Client: The target is putative phosphoserine phosphatase 2 from the Parcubacteria group.

Target sequence: MSIYLLRHGETIYQTEKKGLIYPLKESIESIGLTLNGRKMIEAVIPKIREASIDIIYASDFKRTRETAEIISKELKIECVFTDQLRDVNLGVYQGKPKELFYADCPNFLKDFNTRPLGGESLNDVKIRMVNFINNLDNTKNSLIISHGEPLWLLFNPDENGKKENYISLGEFRKL

Starting nanobody, numbered sequentially along the chain: DVQLVESGGGLVQPGGSLRLSCAASESVNRIGIDAWYRQGPGEQRELVAVIFSGGSTVYADSVKGRFTISRDNAKNMVYLLMSNLRPEDTAVYYCNRGNVQPWGQGTQVTVSS

Backbone model:
């Protein structure tokens, strides 16, 4: 019936490794929430409880798995993991400085068809996120746990170089 | 229950054009996203076009520049204008209106010389 969104909590990529793009392998295997990131998610649980969530769908990266597991354990909600909810794949730029990526791809936020080598465009991500939403069971309240760009793109932002109305870490939002 | 009815399909030569229509049996409370899908023989449904509540559109690479999705809110209609049609566009076309289920029966598009 209703669809809700949650961005994962803080990782070291917001603190010690600020300015770097997540590496792909380590996102699956090792990069989880900081202690503060876990507390962020715990703090939003009362609002999630009020939404009467029937099922959780989460990206399969460790940061989103850990976010989902905190909520699933506390609220006793079934959780399904999928690679269809992953963050944008920036291809050869995975693990590289964000500054290098934006220097090489200065139009990435101004033309959502820009596709880095080996990666996805923002329109590629928008398409897979819309497809995921369109195939949800519409008799259930679903919580979608994903990342900044995938969730932001569901709100159809302007292609103007700015991340207006972006979703914050640990932010719970109704679609 | 809301019913979706697709129409406007048919047999067309390569390079031709068709306009598909999607009617809903009643006004739907939607998440503001309308879409067209297609399904070829033995294939899974594939999303080909999306229109958001604000009017912006996104297309699959295979149809970009040839297909146009549009919406008429006064008539509660969504359309797909298909031009420069190719044999590989042959499929049953389905609309989706804000995650409405069940899906409609679709409309057949056949592109053959």
């Amino acid at each position: 019936m209703s669809i809700y969104l949650l961005r994962h909590g803080e990782t070291i990529y917001q603190t010690e490794k600020k300015g770097l793009i997540y590496p792909l392998k380590e996102s699956i295997e090792s990069i989880g929430l900081t202690l503060n990131g876990r507390k962020m998610i715990e703090a939003v649980i009362p609002k999630i409880r009020e939404a009467s969530i029937d099922i959780i769908y989460a990206s399969d990266f460790k940061r989103t798995r850990e976010t989902a597991e905190i909520i699933s354990k506390e609220l006793k909600i079934e959780c399904v993991f999928t690679d269809q909810l992953r963050d944008v794949n920036l291809g050869v730029y995975q693990g590289k400085p964000k500054e290098l990526f934006y220097a090489d791809c200065p139009n990435f936020l101004k033309d959502f068809n820009t596709r880095p080598l080996g990666g996805e465009s923002l329109n590629d991500v928008k398409i897979r996120m819309v497809n995921f939403i369109n195939n949800l069971d519409n008799t259930k309240n679903s919580l979608i746990i994903s990342h900044g760009e995938p969730l932001w793109l569901l709100f159809n932002p302007d292609e103007n170089g700015k991340k207006e109305n972006y979703i914050s870490l640990g932010e719970f939002r109704k679609l | 229950d809301v019913q979706l009815v697709e129409s406007g399909g048919g047999l067309v030569q390569p390079g031709g054009s068709l306009r598909l229509s999607c009617a809903a049996s009643e006004s739907v409370n939607r998440i503001g996203i309308d879409a067209w899908y297609r399904q070829g023989p033995g294939e899974q449904r594939e999303l080909v076009a999306v229109i958001f509540s604000g009017g912006s559109t996104v297309y699959a690479d295979s149809v970009k520049g040839r297909f146009t999705i549009s919406r008429d809110n006064a008539k509660n209609m969504v359309y797909l204008l298909m031009s420069n049609l190719r044999p590989e566009d042959t499929a049953v076309y389905y609309c989706n209106r804000g995650n409405v289920q069940p899906w409609g029966q679709g409309t057949q598009v056949t592109v053959s010389s």

Consultant: All structures and binding outcomes here come from computed models of the complex and assessments of their interfaces, not from measurements.

Client: What does I31F, in the binder's CDR1, do?

Consultant: The modelled interaction gets stronger, and this variant becomes the baseline. The isoleucine only grazes target I133 and L175, whereas the phenylalanine rests against target I3 and L175. The larger ring probably fills this hydrophobic patch better. Elsewhere, binder Q101 gains a hydrogen bond to the backbone of target N138.

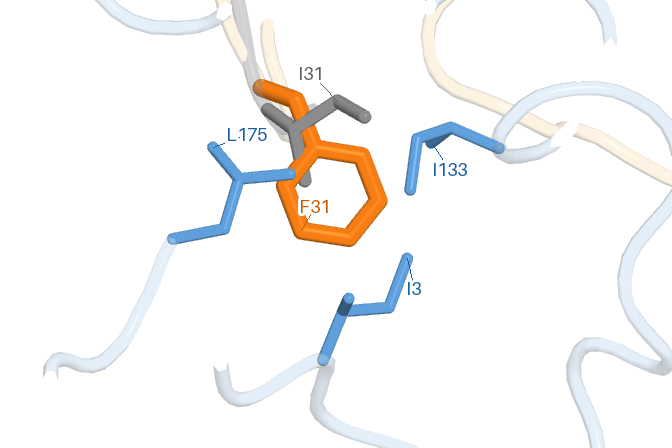
I31F is shown with the old side chain in gray, the new one in orange, and target I3, I133 and L175 in blue. These views use one predicted model apiece and draw its polar contacts as dashes; the text counts only contacts that most of the models share.

Client: With F31 in place, what about Q101N in CDR3?

Consultant: That variant is expected to be a much weaker binder. The glutamine lies against target N138 and hydrogen-bonds to the backbone of target L136 and N138. Asparagine still touches and bonds to N138 but loses both backbone bonds, perhaps because it is one carbon shorter. Binder Y37 also loses its packing against target N131.

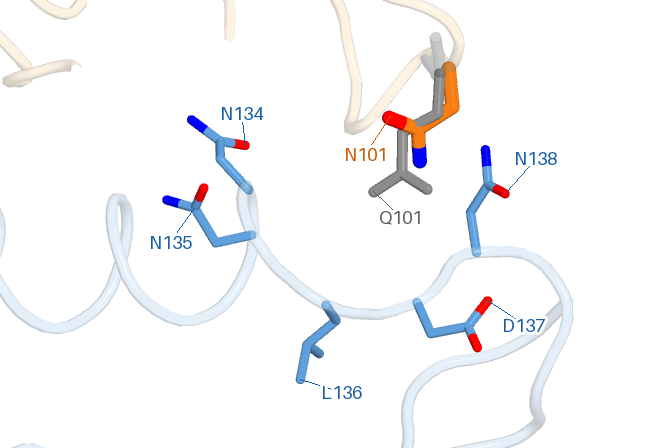
Q101N is shown beside target residues N134 through N138.

Client: How does N99I, also in CDR3, fare?

Consultant: The modelled interaction gets far weaker. Binder N99 sits against target N134, hydrogen-bonds to the backbone of target L136, and uses its own backbone to bond to target N138. Isoleucine, whose side chain cannot hydrogen-bond, only brushes N134, and the binder shifts. Binder R30 and F31 find new contacts, but F31 leaves target I3, and binder L47 and V50 leave target V130. This suggests that N99 helps hold the whole nanobody in position.

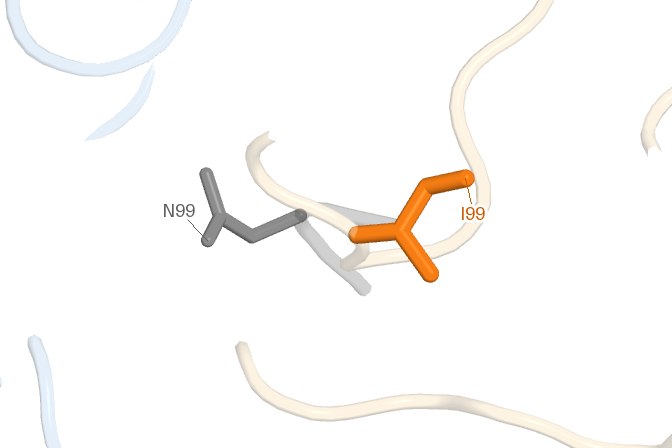
N99I is shown with the old binder laid onto the new pose.

Client: And R30L, in CDR1?

Consultant: It is expected to be a weaker binder than the baseline. The arginine hydrogen-bonds to the backbone of target M1, while leucine makes no lasting contact with the target. The bond from binder Q101 to the backbone of target N138 also disappears. A nonpolar side chain seems to have little to gain here.

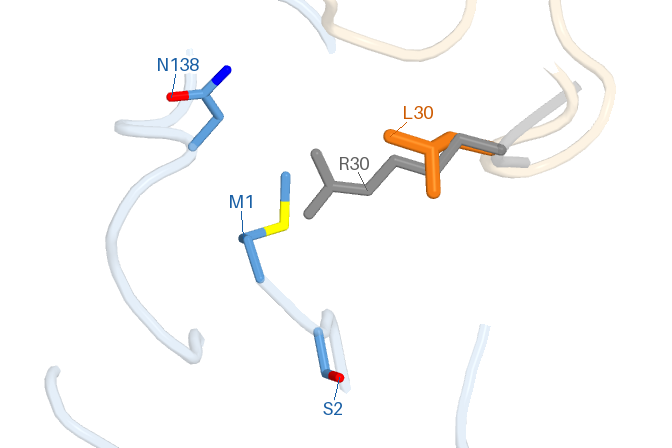
R30L appears with target M1, S2 and N138.

Client: What happens with R30E?

Consultant: The modelled interaction becomes much weaker, so R30 stays. Glutamate loses the backbone bond to target M1 and hardly reaches that residue, and binder Y37 no longer packs against target N131. Arginine can donate hydrogen bonds to a backbone carbonyl, which neither a glutamate nor a leucine side chain can do. The reversed charge may add to the cost.

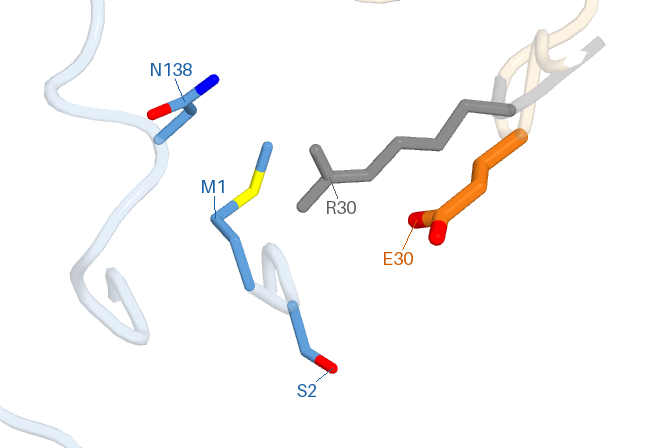
R30E appears with target M1, S2 and N138.

Client: In CDR2, what is the effect of F52W?

Consultant: This variant is expected to be a stronger binder, and the baseline now carries F31 and W52. Like phenylalanine, tryptophan lies against target K126, V130 and N156, but it adds a hydrogen bond to the backbone of target L154. Its ring NH is the likely donor, supplying a polar contact without sacrificing the aromatic packing.

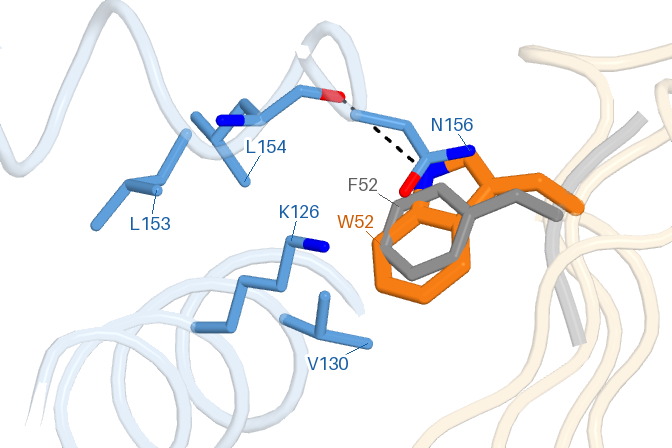
F52W is shown among target K126, V130, L153, L154 and N156.

Client: On that baseline, how does N99L do?

Consultant: The modelled interaction is far weaker. Leucine finds hydrophobic partners in target I133 and L175, but gives up the asparagine's contacts with target M1 and N134 and its hydrogen bonds to L136 and N138. The nanobody moves, and binder F31, Y37 and L47 lose their packing against target I3, N134 and N131, respectively. The new nonpolar contacts apparently cannot replace the polar anchor.

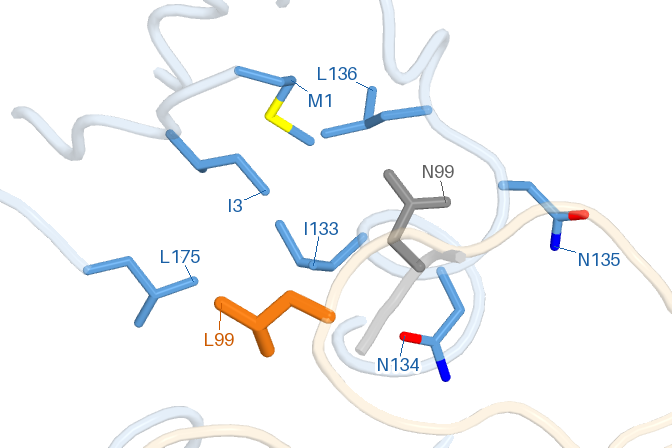
N99L is shown with target residues including I133, N134, L136 and L175.

Client: What about F31H, back in CDR1?

Consultant: A weaker binder is expected, and F31 is kept. Phenylalanine contacts target M1, I3 and L175 in this baseline. Histidine retains L175 and picks up target I133, but loses M1 and I3. Its smaller, more polar ring is probably a poorer match for these hydrophobic side chains.

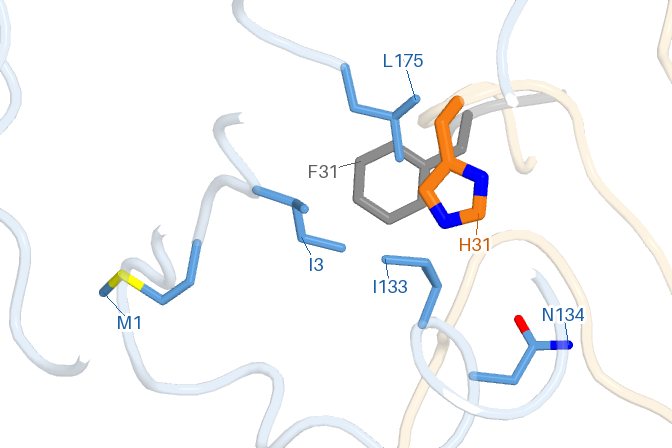
F31H is shown with target M1, I3, I133, N134 and L175.

Client: How does V50Y, in CDR2, turn out?

Consultant: The modelled interaction gets much weaker. Valine sits against V130 on a target helix, and with tyrosine the complex has no reliable predicted arrangement. The ring may be too bulky for the space, though there are no trustworthy new contacts to confirm that.

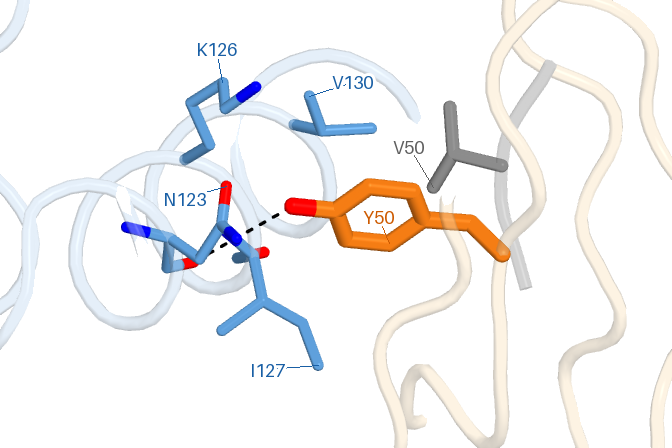
V50Y appears with target N123, K126, I127 and V130.

Client: What does Q101N do now that W52 is present?

Consultant: It is expected to be a weaker binder here too. Asparagine again touches and bonds to target N138 while losing the glutamine's bonds to the backbone of L136 and N138. Binder N99 gains a bond to the backbone of target N134, but binder Y37 loses its packing against that residue.

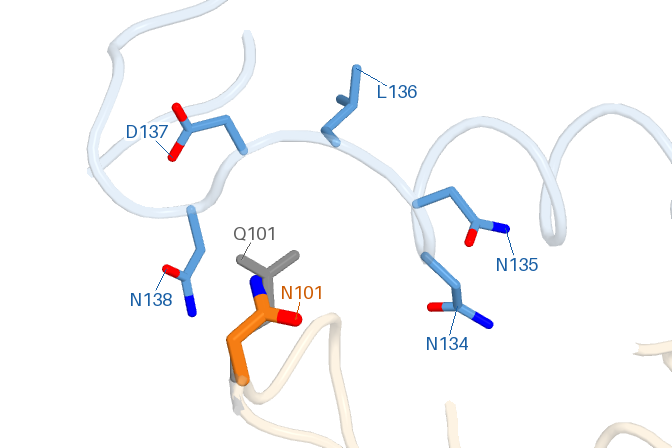
Q101N is shown near target N134, N135, L136, D137 and N138.

Client: And Q101E?

Consultant: The modelled interaction weakens, so Q101 remains. Glutamate has the reach of glutamine and still rests against target N138, but both hydrogen bonds to the target backbone vanish. Length alone therefore seems insufficient, and the amide's ability to donate a hydrogen bond probably matters as well.

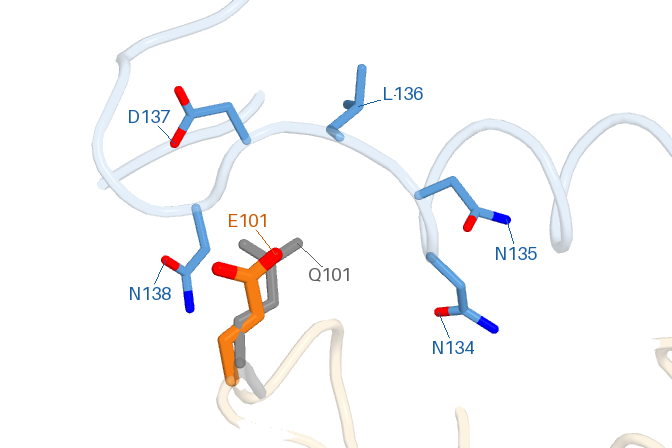
Q101E is shown beside target residues N134 through N138.

Client: What comes of N99D?

Consultant: That variant is expected to be a far weaker binder. The asparagine engages target M1, N134, L136 and N138, whereas with aspartate the binder cannot be placed with confidence. The two side chains are nearly the same shape, so a plausible cause is the replacement of a hydrogen-bond donor with a negative charge next to the target's backbone carbonyls.

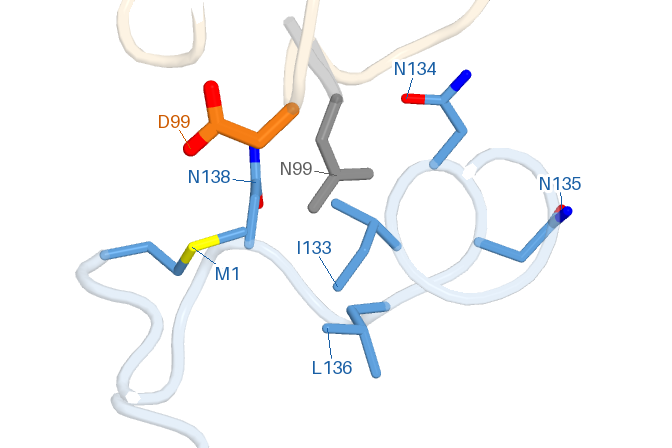
N99D appears with target M1, I133, N134, N135, L136 and N138.

Client: How about V50I in CDR2?

Consultant: The modelled interaction gets stronger, and I50 joins F31 and W52 in the baseline. Isoleucine keeps the valine's contact with target V130 and also reaches target I127, so one extra carbon seems to fit the helix surface better. Elsewhere, binder Y37 loses its packing against target N134, and binder D61 is no longer close to the similarly charged target D124, which may also help.

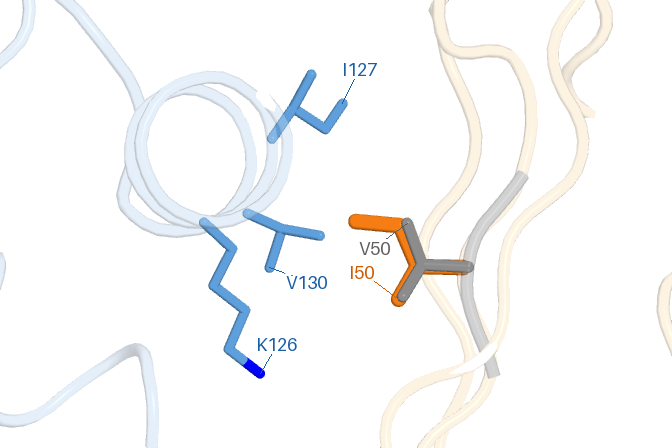
V50I is shown with target K126, I127 and V130.

Client: What does I33L, in CDR1, give?

Consultant: It is expected to be a weaker binder, so I33 stays. Both side chains lie against target V130, and the contacts do not explain the difference.

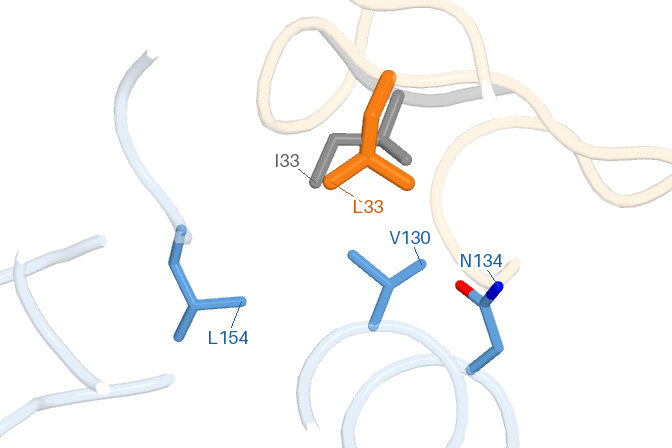
I33L appears with target V130, N134 and L154.

Client: What if W52F restores the original residue there?

Consultant: The modelled interaction becomes far weaker. Phenylalanine still touches target K126 and N156, but loses V130 and the hydrogen bond to the backbone of L154. Binder F31 and N99 also lose contact with target M1. This supports the idea that tryptophan contributes through both its size and its NH, and W52 is retained.

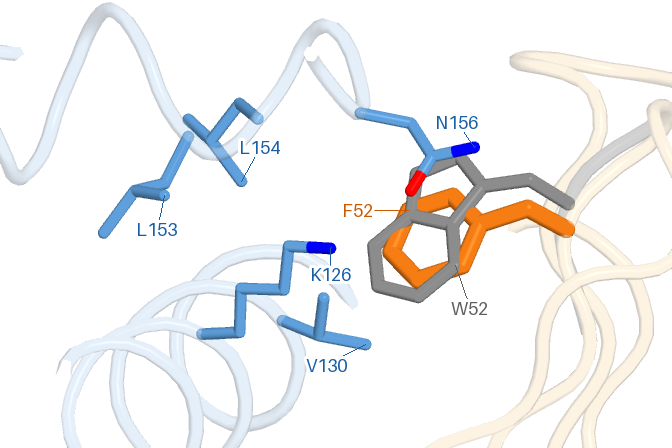
W52F is shown among target K126, V130, L153, L154 and N156.

Client: How does Q101N behave on the baseline containing I50?

Consultant: Once more, a weaker binder is expected. This time asparagine matches the glutamine's contacts, bonding to the backbone of target L136 and resting against N138, so the local contacts do not account for the result. The losses lie elsewhere, in the packing of binder F31 against target M1 and of binder N99 against target N134. Since all three Q101N variants lose some packing at other positions, the shorter side chain may subtly alter how the binder sits.

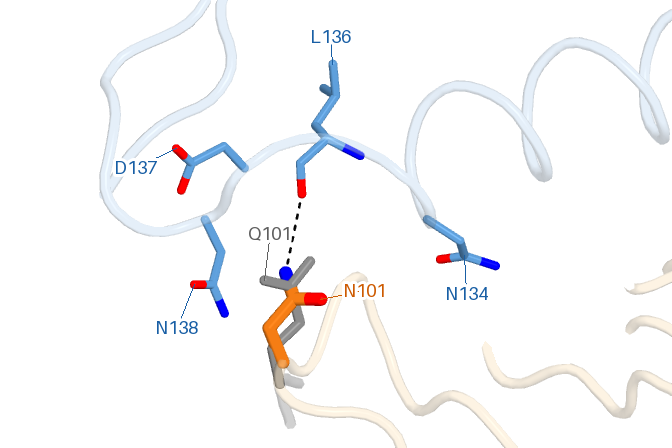
Q101N is shown with target N134, L136, D137 and N138.

Client: And N99S?

Consultant: The modelled interaction gets much weaker, and N99 is kept. Serine preserves a hydrogen bond to the backbone of target I133, but loses the bonds to target L136 and N138 and the contacts with M1 and N134. Binder D61 also comes close to the negative target D124 again. A small hydroxyl apparently cannot span the partners that the amide reaches.

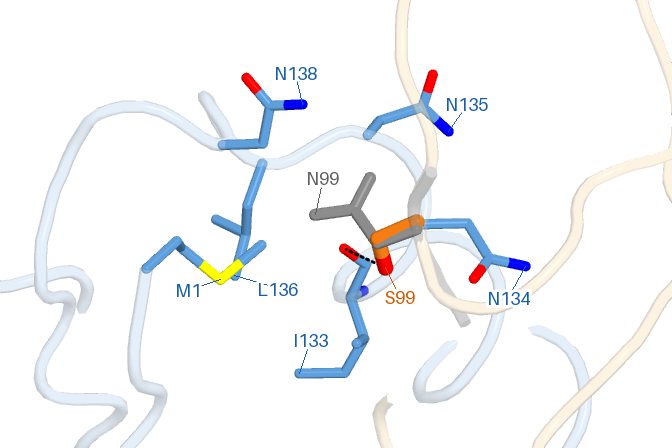
N99S appears with target M1, I133, N134, N135, L136 and N138.

Client: Which design is best overall?

Consultant: The one carrying I31F, V50I and F52W. It is expected to be a much stronger binder than the starting nanobody, and its interface is predicted with confidence.

Final sequence: DVQLVESGGGLVQPGGSLRLSCAASESVNRFGIDAWYRQGPGEQRELVAIIWSGGSTVYADSVKGRFTISRDNAKNMVYLLMSNLRPEDTAVYYCNRGNVQPWGQGTQVTVSS

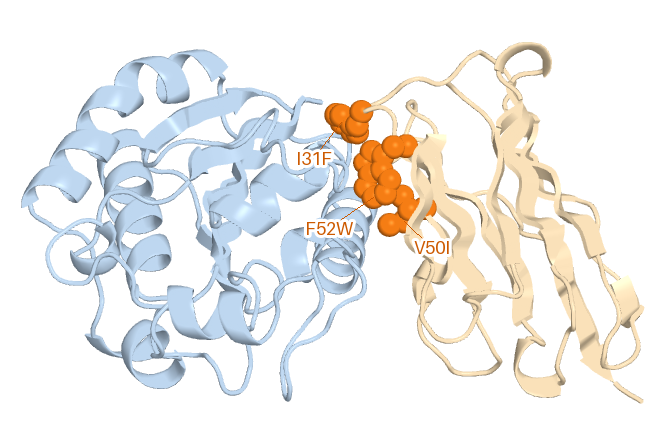
The final complex is shown with the target in pale blue, the binder in pale orange, and the side chains from I31F, V50I and F52W as orange spheres.

Client: So what does this target want from a binder?

Consultant: The predictions favor closely fitted hydrophobic side chains on two patches. Against the target helix bearing I127 and V130, they prefer isoleucine at binder positions 33 and 50, and tryptophan at 52, which also bonds to the target backbone. Against target M1, I3 and L175, they prefer phenylalanine at binder position 31.

Beside the target's exposed backbone, they favor hydrogen-bond donors of suitable length: binder R30 near target M1, and binder N99 and Q101 along target I133 to N138. N99 looks especially important, since every replacement tried is predicted to weaken binding greatly.

The binder's framework also takes part, with Y37 bonding to target N131 and N134, L47 lying against target V130 and N131, and D61 forming a salt bridge with target R115, though no variant tests these positions.

In the binder, the predictions argue against acidic residues at 30, 99 or 101, nonpolar ones at 30 or 99, and shorter side chains at 99 or 101. They also disfavor histidine at 31, leucine at 33, the bulky tyrosine at 50 and the smaller phenylalanine ring at 52.